Client: The target is a MurR/RpiR family transcriptional regulator from Alteromonadales: MSLFIKIKALRASLSNSESKLADYTLNNPELIRNQSSIELASAANVSQSSVVKFAQKLGYKGFPEFKFAVVDALNQQSKQETKSTHGIHSSR

The starting nanobody, numbered sequentially along its chain, is: QVQLQESGGGLVQAGGSLRLSCATSTHISSIDAMAWFRQAPGKEREFVAVLDISYDSTDYANSVKNRFTISRDNAKNTVYLQMNSLKPEDTAVYYCAAFNLRGYYPSGLDEFNWGQGTQVTVSS

Co-folded model of the target and the binder:
């Protein structure tokens, strides 16, 4: 599942710190590609521990997995635009 | 904008099952995600389930995991919520929602397209 879909679906149930991280991630996903957890925390005006807890609420072990999920979501979004003609995955 | 219509709500005994339907005005393949939310009296609307349409992957609120299943039927432009082992605390108005990620980076919060809601009441 795309990270961006997870964030949008959970958005209304997030705390104040989680909402800041969610909004930063949705608006600046390319920046996160090159950020440490400390840099992300500073940019979103939250603590580094809040970054780790946010990643865990989304189902990741911590920041490294969250960061991979951001990169994967960016790649999926680009590929989804080119793959719309291959709609074969209707197993449900 | 996509238009959504829920159906299948009603009164059901605790431990029972119910299937909600959400019909869409467009092909489901043109939508990035479909979701179910619920709102109990005096509470805020809460997340229940989401379906990533392109990757056919699902996620659930912890309170409904292993009891509820979101699914789709592309031919009918319909998303379902199968609700099993229902409890009185599942009583709520259930809303279907649809949203897209757009072809660009998110510039802000996208508005969800919401249905009108369907009442589910679970008696003891």
């Amino acid at each position: 599942m795309s990270l961006f879909i997870k964030i949008k679906a959970l958005r209304a149930s997030l705390s104040n710190s989680e909402s800041k991280l969610a909004d930063y991630t949705l608006n600046n996903p390319e920046l996160i590609r090159n950020q440490s957890s400390i840099e992300l925390a500073s940019a979103a005006n939250v603590s580094q521990s809040s970054v780790v807890k946010f990643a865990q609420k989304l189902g990741y072990k911590g920041f490294p997995e969250f960061k991979f999920a951001v990169v994967d979501a960016l790649n999926q979004q680009s590929k989804q635009e080119t793959k719309s003609t291959h709609g074969i995955h209707s197993s449900r | 904008q996509v238009q959504l219509q829920e159906s299948g709500g009603g009164l059901v005994q605790a431990g029972g099952s119910l299937r909600l339907s959400c019909a869409t005005s467009t092909h489901i393949s043109s939508i990035d995600a479909m979701a179910w939310f619920r709102q109990a009296p005096g509470k805020e609307r809460e997340f229940v389930a989401v379906l990533d349409i392109s990757y056919d992957s699902t996620d659930y609120a912890n309170s409904v995991k292993n009891r509820f299943t979101i699914s789709r039927d592309n031919a009918k432009n319909t998303v379902y919520l199968q609700m099993n082992s229902l409890k009185p605390e599942d009583t709520a108005v259930y809303y279907c929602a649809a949203f897209n990620l757009r072809g660009y980076y998110p510039s802000g919060l996208d508005e969800f397209n919401w249905g009108q809601g369907t009442q589910v009441t679970v008696s003891s």

Consultant: All structures and binding effects here are computed, not measured.

Client: What happens with D32Y, F99A and D110E?

Consultant: Predicted binding is greatly reduced. Originally, D32 in CDR1 hydrogen-bonds to the target's Q80, while in CDR3, F99 rests against target I5, K8 and A9, and D110 forms a salt bridge with K8. Alanine probably leaves a hydrophobic gap, but the mutant has no reliable pose to confirm that.

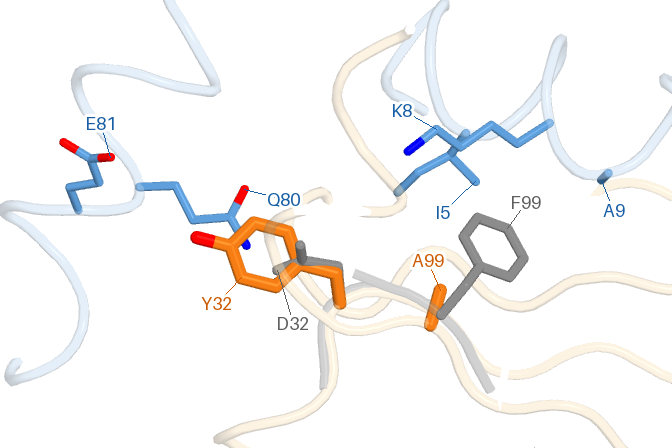
F99A and D32Y overlaid on the earlier pose near I5, K8, A9 and Q80, with old side chains gray, new ones orange and target residues blue. The close-ups each come from a single predicted structure, whose polar contacts are dashed; some don't hold up in repeat predictions, and the text doesn't count them.

Client: And D52P with F112Y?

Consultant: This mutant comes out far behind in the prediction, with no dependable placement. D52 in CDR2 lies against target M1 and I5 and hydrogen-bonds to the S2 backbone, which proline's side chain cannot do. Tyrosine also adds a hydroxyl where CDR3's F112 meets target K8, so either substitution could matter.

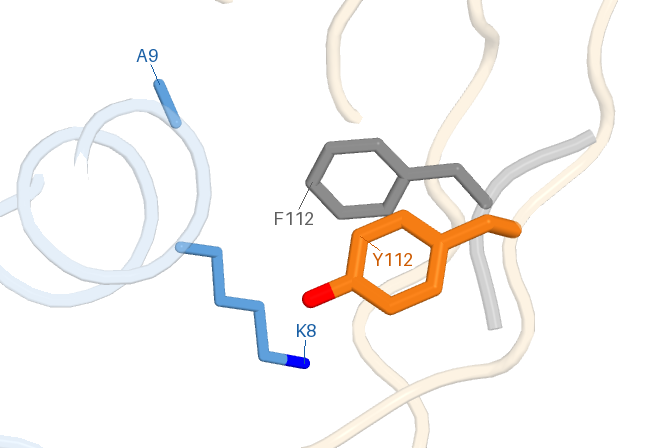
F112Y overlaid on the earlier pose beside target K8 and A9.

Client: How about D52I and D56E?

Consultant: Again, predicted binding is sharply reduced, and the pose is uncertain. D56 in CDR2 has no stable contact to lose, so suspicion falls on isoleucine, which cannot replace D52's hydrogen bond to target S2.

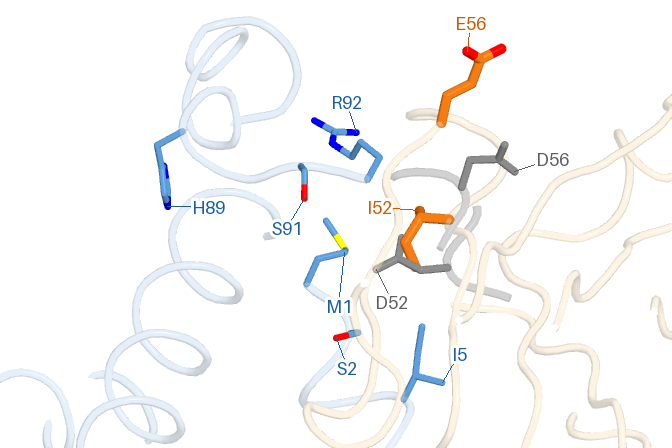
D52I and D56E with target residues including M1, S2 and I5.

Client: What do S54V, N100S and Y105D do together?

Consultant: They put the mutant far behind in the prediction. Valine lacks the hydroxyl that links S54 in CDR2 to target Q80. In CDR3, N100 bonds to target K8 through its backbone, which serine might preserve, while aspartate puts a charge where Y105 covers the target's nonpolar P29 and L74. No convincing pose emerges to separate these effects.

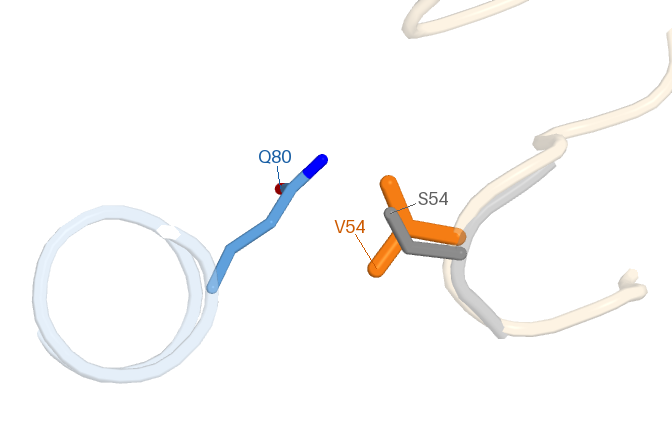
S54V overlaid on the earlier pose near target Q80.

Client: What about S54G and Y55D?

Consultant: Predicted binding is improved, and this mutant becomes the current lead. The pose shifts as these CDR2 residues give up S54's hydrogen bond to target Q80 and Y55's contact with Q76. G54 finds no lasting partner, but D55 hydrogen-bonds to the backbone of target M1. Holding the start of the target chain may be worth more than those glutamine contacts.

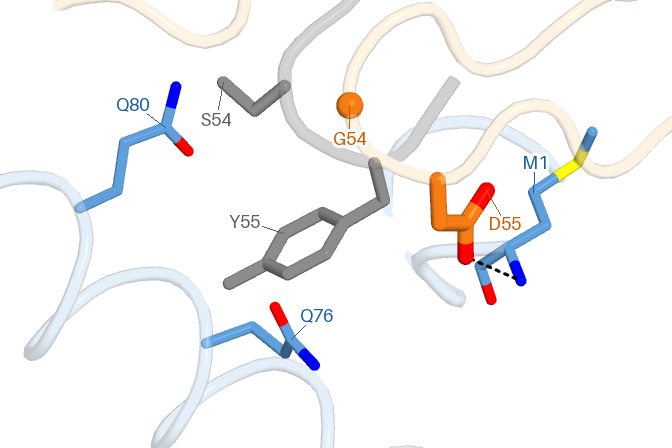
Y55D and S54G with target M1, Q76 and Q80.

Client: Suppose that lead takes S57V and D59K.

Consultant: The prediction puts it well behind the current lead. Both CDR2 positions still touch target M1, but valine loses S57's hydrogen bond to the M1 backbone. Lysine also brings a positive charge near the target's K6, which may add to the cost.

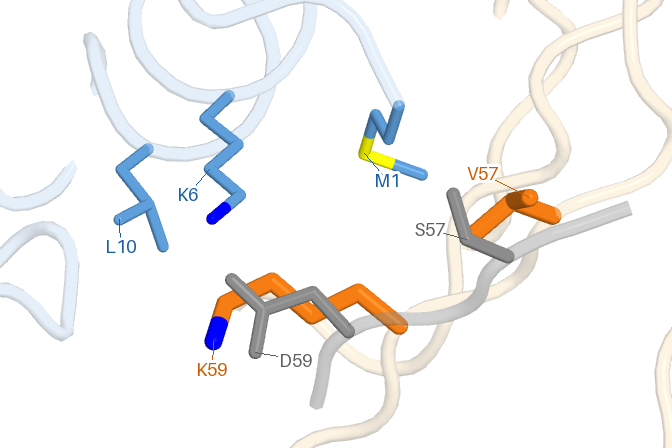
D59K and S57V beside target M1, K6 and L10.

Client: And D32K with Y105L?

Consultant: Predicted binding is heavily reduced. In the current lead, D32 only grazes target I5, and Y105 grazes L26 and N27. K32 brushes I5 and Q80, and L105 brushes N27. Such faint contacts explain little, though the binder's D52 also loses its hydrogen bond to target S2.

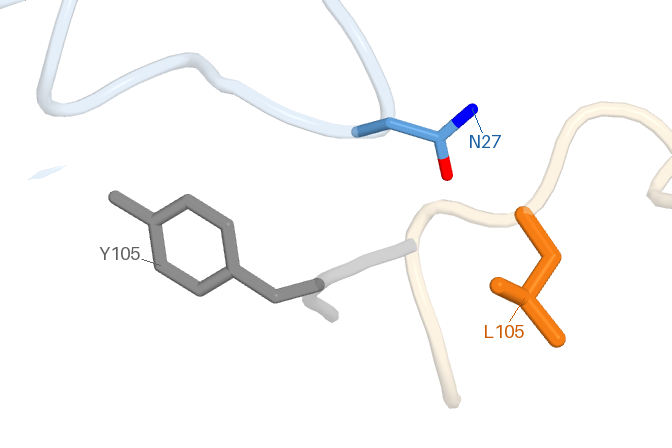
Y105L near target N27, with the old binder overlaid on the new pose.

Client: How do D52K, N100G and L101Q fare?

Consultant: They come out far behind in the prediction, without a trustworthy pose. Lysine reverses D52's charge beside target M1, S2 and I5. Glycine may loosen CDR3 where N100's backbone holds target K8, and glutamine makes L101 polar where it nestles against target F4, I5 and K8. Any of these could contribute.

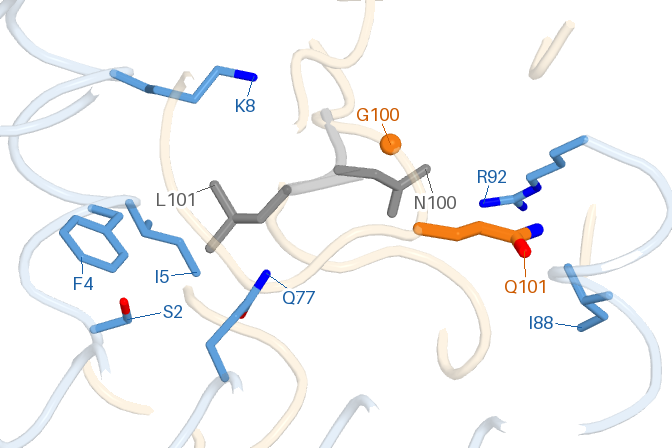
L101Q and N100G overlaid on the earlier pose near target F4, I5 and K8.

Client: What about D32T, D59F and Y104N?

Consultant: This mutant comes out ahead in the prediction and is now the current lead. In a shifted pose, T32 settles against target I5. Where D59 reached only target M1, F59 spreads across M1, K6, L10 and L58, a largely hydrophobic patch that should suit an aromatic ring. In CDR3, N104 trades tyrosine's packing on target F4, P29 and Q77 for a backbone hydrogen bond to Q77, and the binder's P106 gains contact with target L26. The substitutions share the credit.

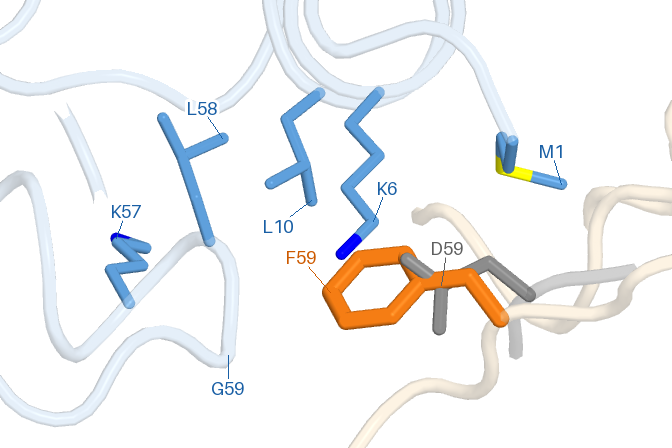
D59F with target residues including M1, K6, L10 and L58.

Client: What if V50I and P106A are added?

Consultant: Predicted binding is essentially unchanged, so the current lead stays. The pose moves, with CDR2's I50 touching target M1 and I5 instead of M1 and A9. A106 only skims target L26 and N27, whereas proline sat against F4 and L26. The binder's T32 and D52 leave target I5, and N100 loses its bond to K8, but Y105 picks up F4, I5 and K8, perhaps compensating.

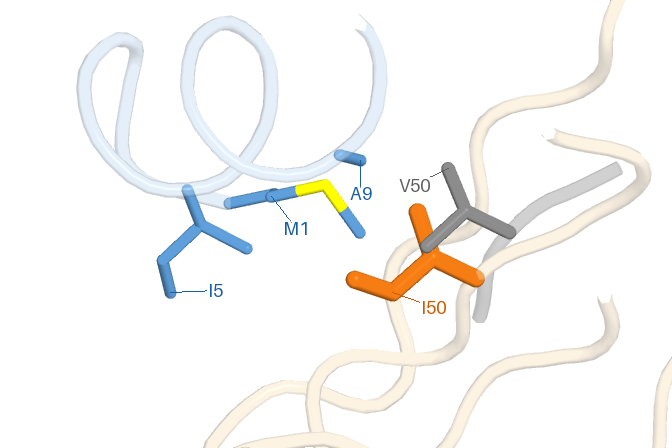
V50I beside target M1, I5 and A9.

Client: And L51M with N104H?

Consultant: The prediction is about level, and neither substitution is kept. Position 51 in CDR2 hardly reaches target M1 with either side chain. H104 hydrogen-bonds to target E30 in place of the backbone bond to Q77, apparently an even trade, although the binder's L101 slips off target K8.

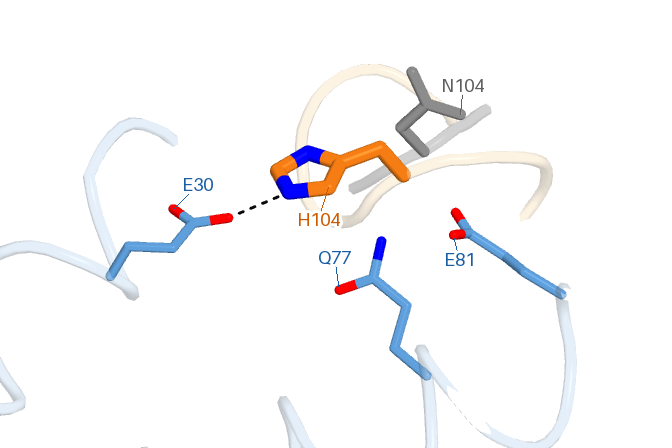
N104H with target E30, Q77 and E81.

Client: How about D55Y, F59K and D110L?

Consultant: Predicted binding is drastically reduced, and no reliable pose remains. The substitutions remove the carboxylate that bonds to target M1, the ring covering M1, K6, L10 and L58, and the charge that pairs with K8. Leucine could still lie along that lysine but cannot form a salt bridge.

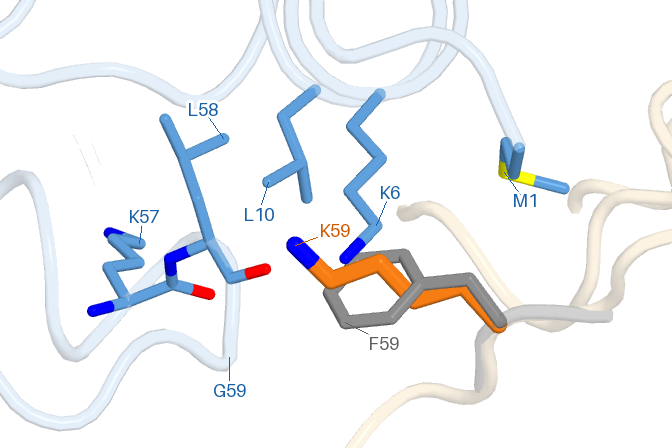
F59K overlaid on the earlier pose near target M1, K6, L10 and L58.

Client: What do N104D, P106L and S107Y do?

Consultant: They leave predicted binding roughly unchanged and are not carried forward. N104's bond to target Q77, P106's packing on F4 and L26, and S107's light touch on L26 and N27 all disappear, and no replacement makes a lasting contact. This stretch of CDR3 seems to contribute little.

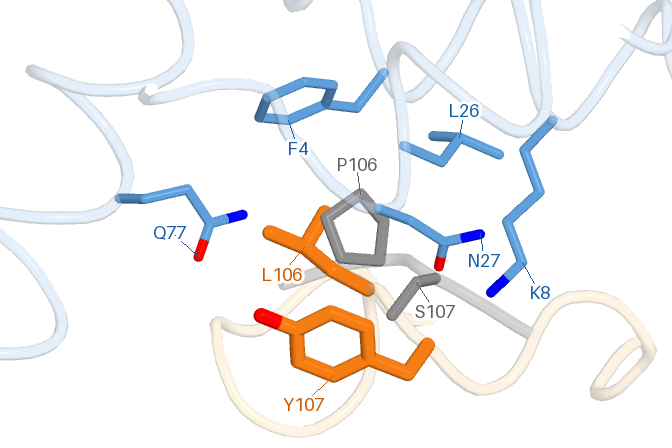
P106L and S107Y with target residues including F4, L26 and N27.

Client: And L51I with F59I?

Consultant: That pair falls far behind in the prediction. I51, like leucine, scarcely meets target M1. I59 keeps target M1 and K6 but misses L10 and L58, suggesting that hydrophobicity without reach is not enough. N100's bond to target K8 also goes, though the V50I and P106A mutant tolerates that loss.

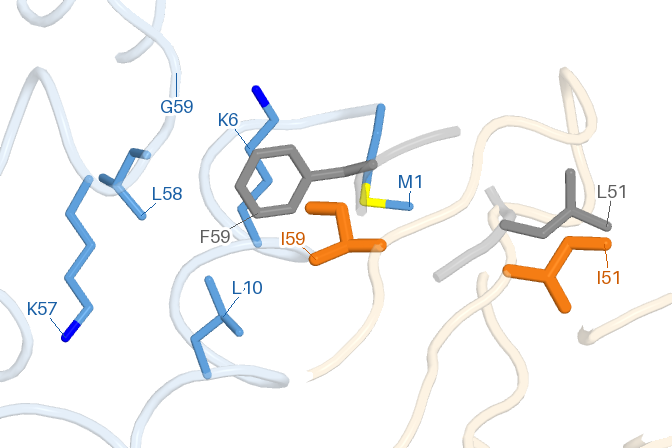
F59I and L51I near target M1, K6, L10 and L58.

Client: What happens with F59D and N104G?

Consultant: Predicted binding is greatly reduced. Restoring aspartate shrinks position 59's contact to target M1 alone. G104 merely brushes target Q77 and E81, and N100 again loses its bond to K8. Since position 104 tolerates other substitutions, the missing ring is the likelier cause, though glycine's flexibility may contribute.

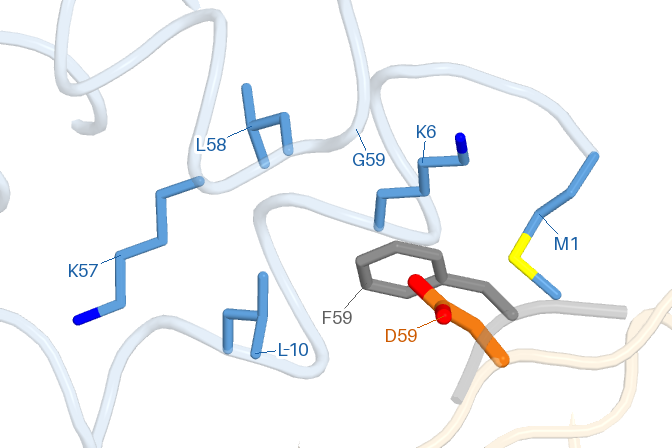
F59D with target M1, K6, L10 and L58.

Client: What about V50Y and F99L?

Consultant: The mutant comes out far behind in the prediction and has no credible pose. Tyrosine may be too bulky where V50 fits against target M1 and A9, while leucine may cover target I5 and K8 less fully than F99 does.

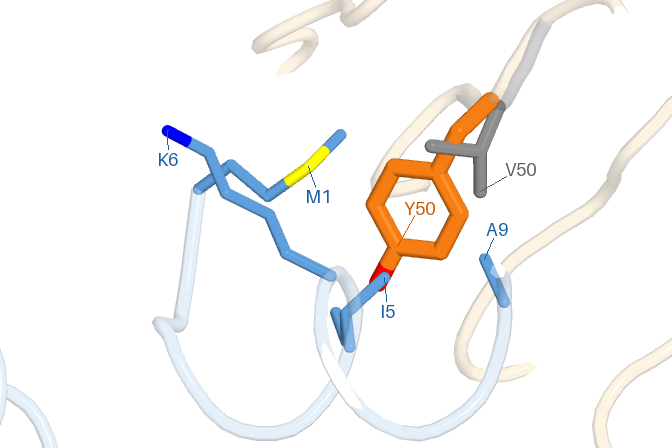
V50Y overlaid on the earlier pose near target M1, I5, K6 and A9.

Client: Which design is best overall?

Consultant: The one carrying S54G, Y55D, D32T, D59F and Y104N. Its predicted binding is greatly improved over the start, and its interface is modelled with confidence.

Its sequence is: QVQLQESGGGLVQAGGSLRLSCATSTHISSITAMAWFRQAPGKEREFVAVLDIGDDSTFYANSVKNRFTISRDNAKNTVYLQMNSLKPEDTAVYYCAAFNLRGNYPSGLDEFNWGQGTQVTVSS

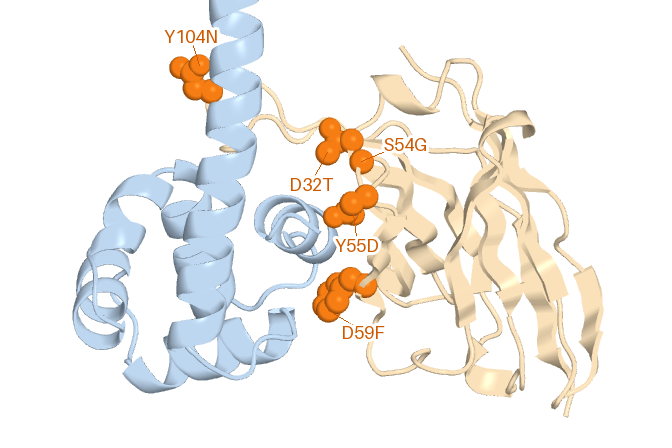
The final complex, with the target pale blue, the binder pale orange and side chains that differ from the start as orange spheres.

Client: So what does this target want from a binder?

Consultant: The predictions favor hydrophobic cover for the target's M1 and the helix running through F4, I5, K8, A9 and L10. The binder supplies this with an aromatic ring at 59 that also reaches target L58, a compact aliphatic residue at 50, and F99 and L101. T32 and A33 meet target I5, and framework F37 and F47 meet A9.

They also favor small polar side chains at the target's chain start, with D55 and S57 bonding to the M1 backbone and D52 alongside, plus an acidic D110 facing target K8. Y105, which ends up on target P29 and L74 and bonded to E30, looks worth keeping, while binder positions 104, 106 and 107 appear more forgiving.

The changes to avoid are smaller or charged residues at 59, shrinking F99, a bulky ring at 50, and replacing D52, S57 or D110. Each appears only alongside other substitutions, so its individual cost to predicted binding remains an inference.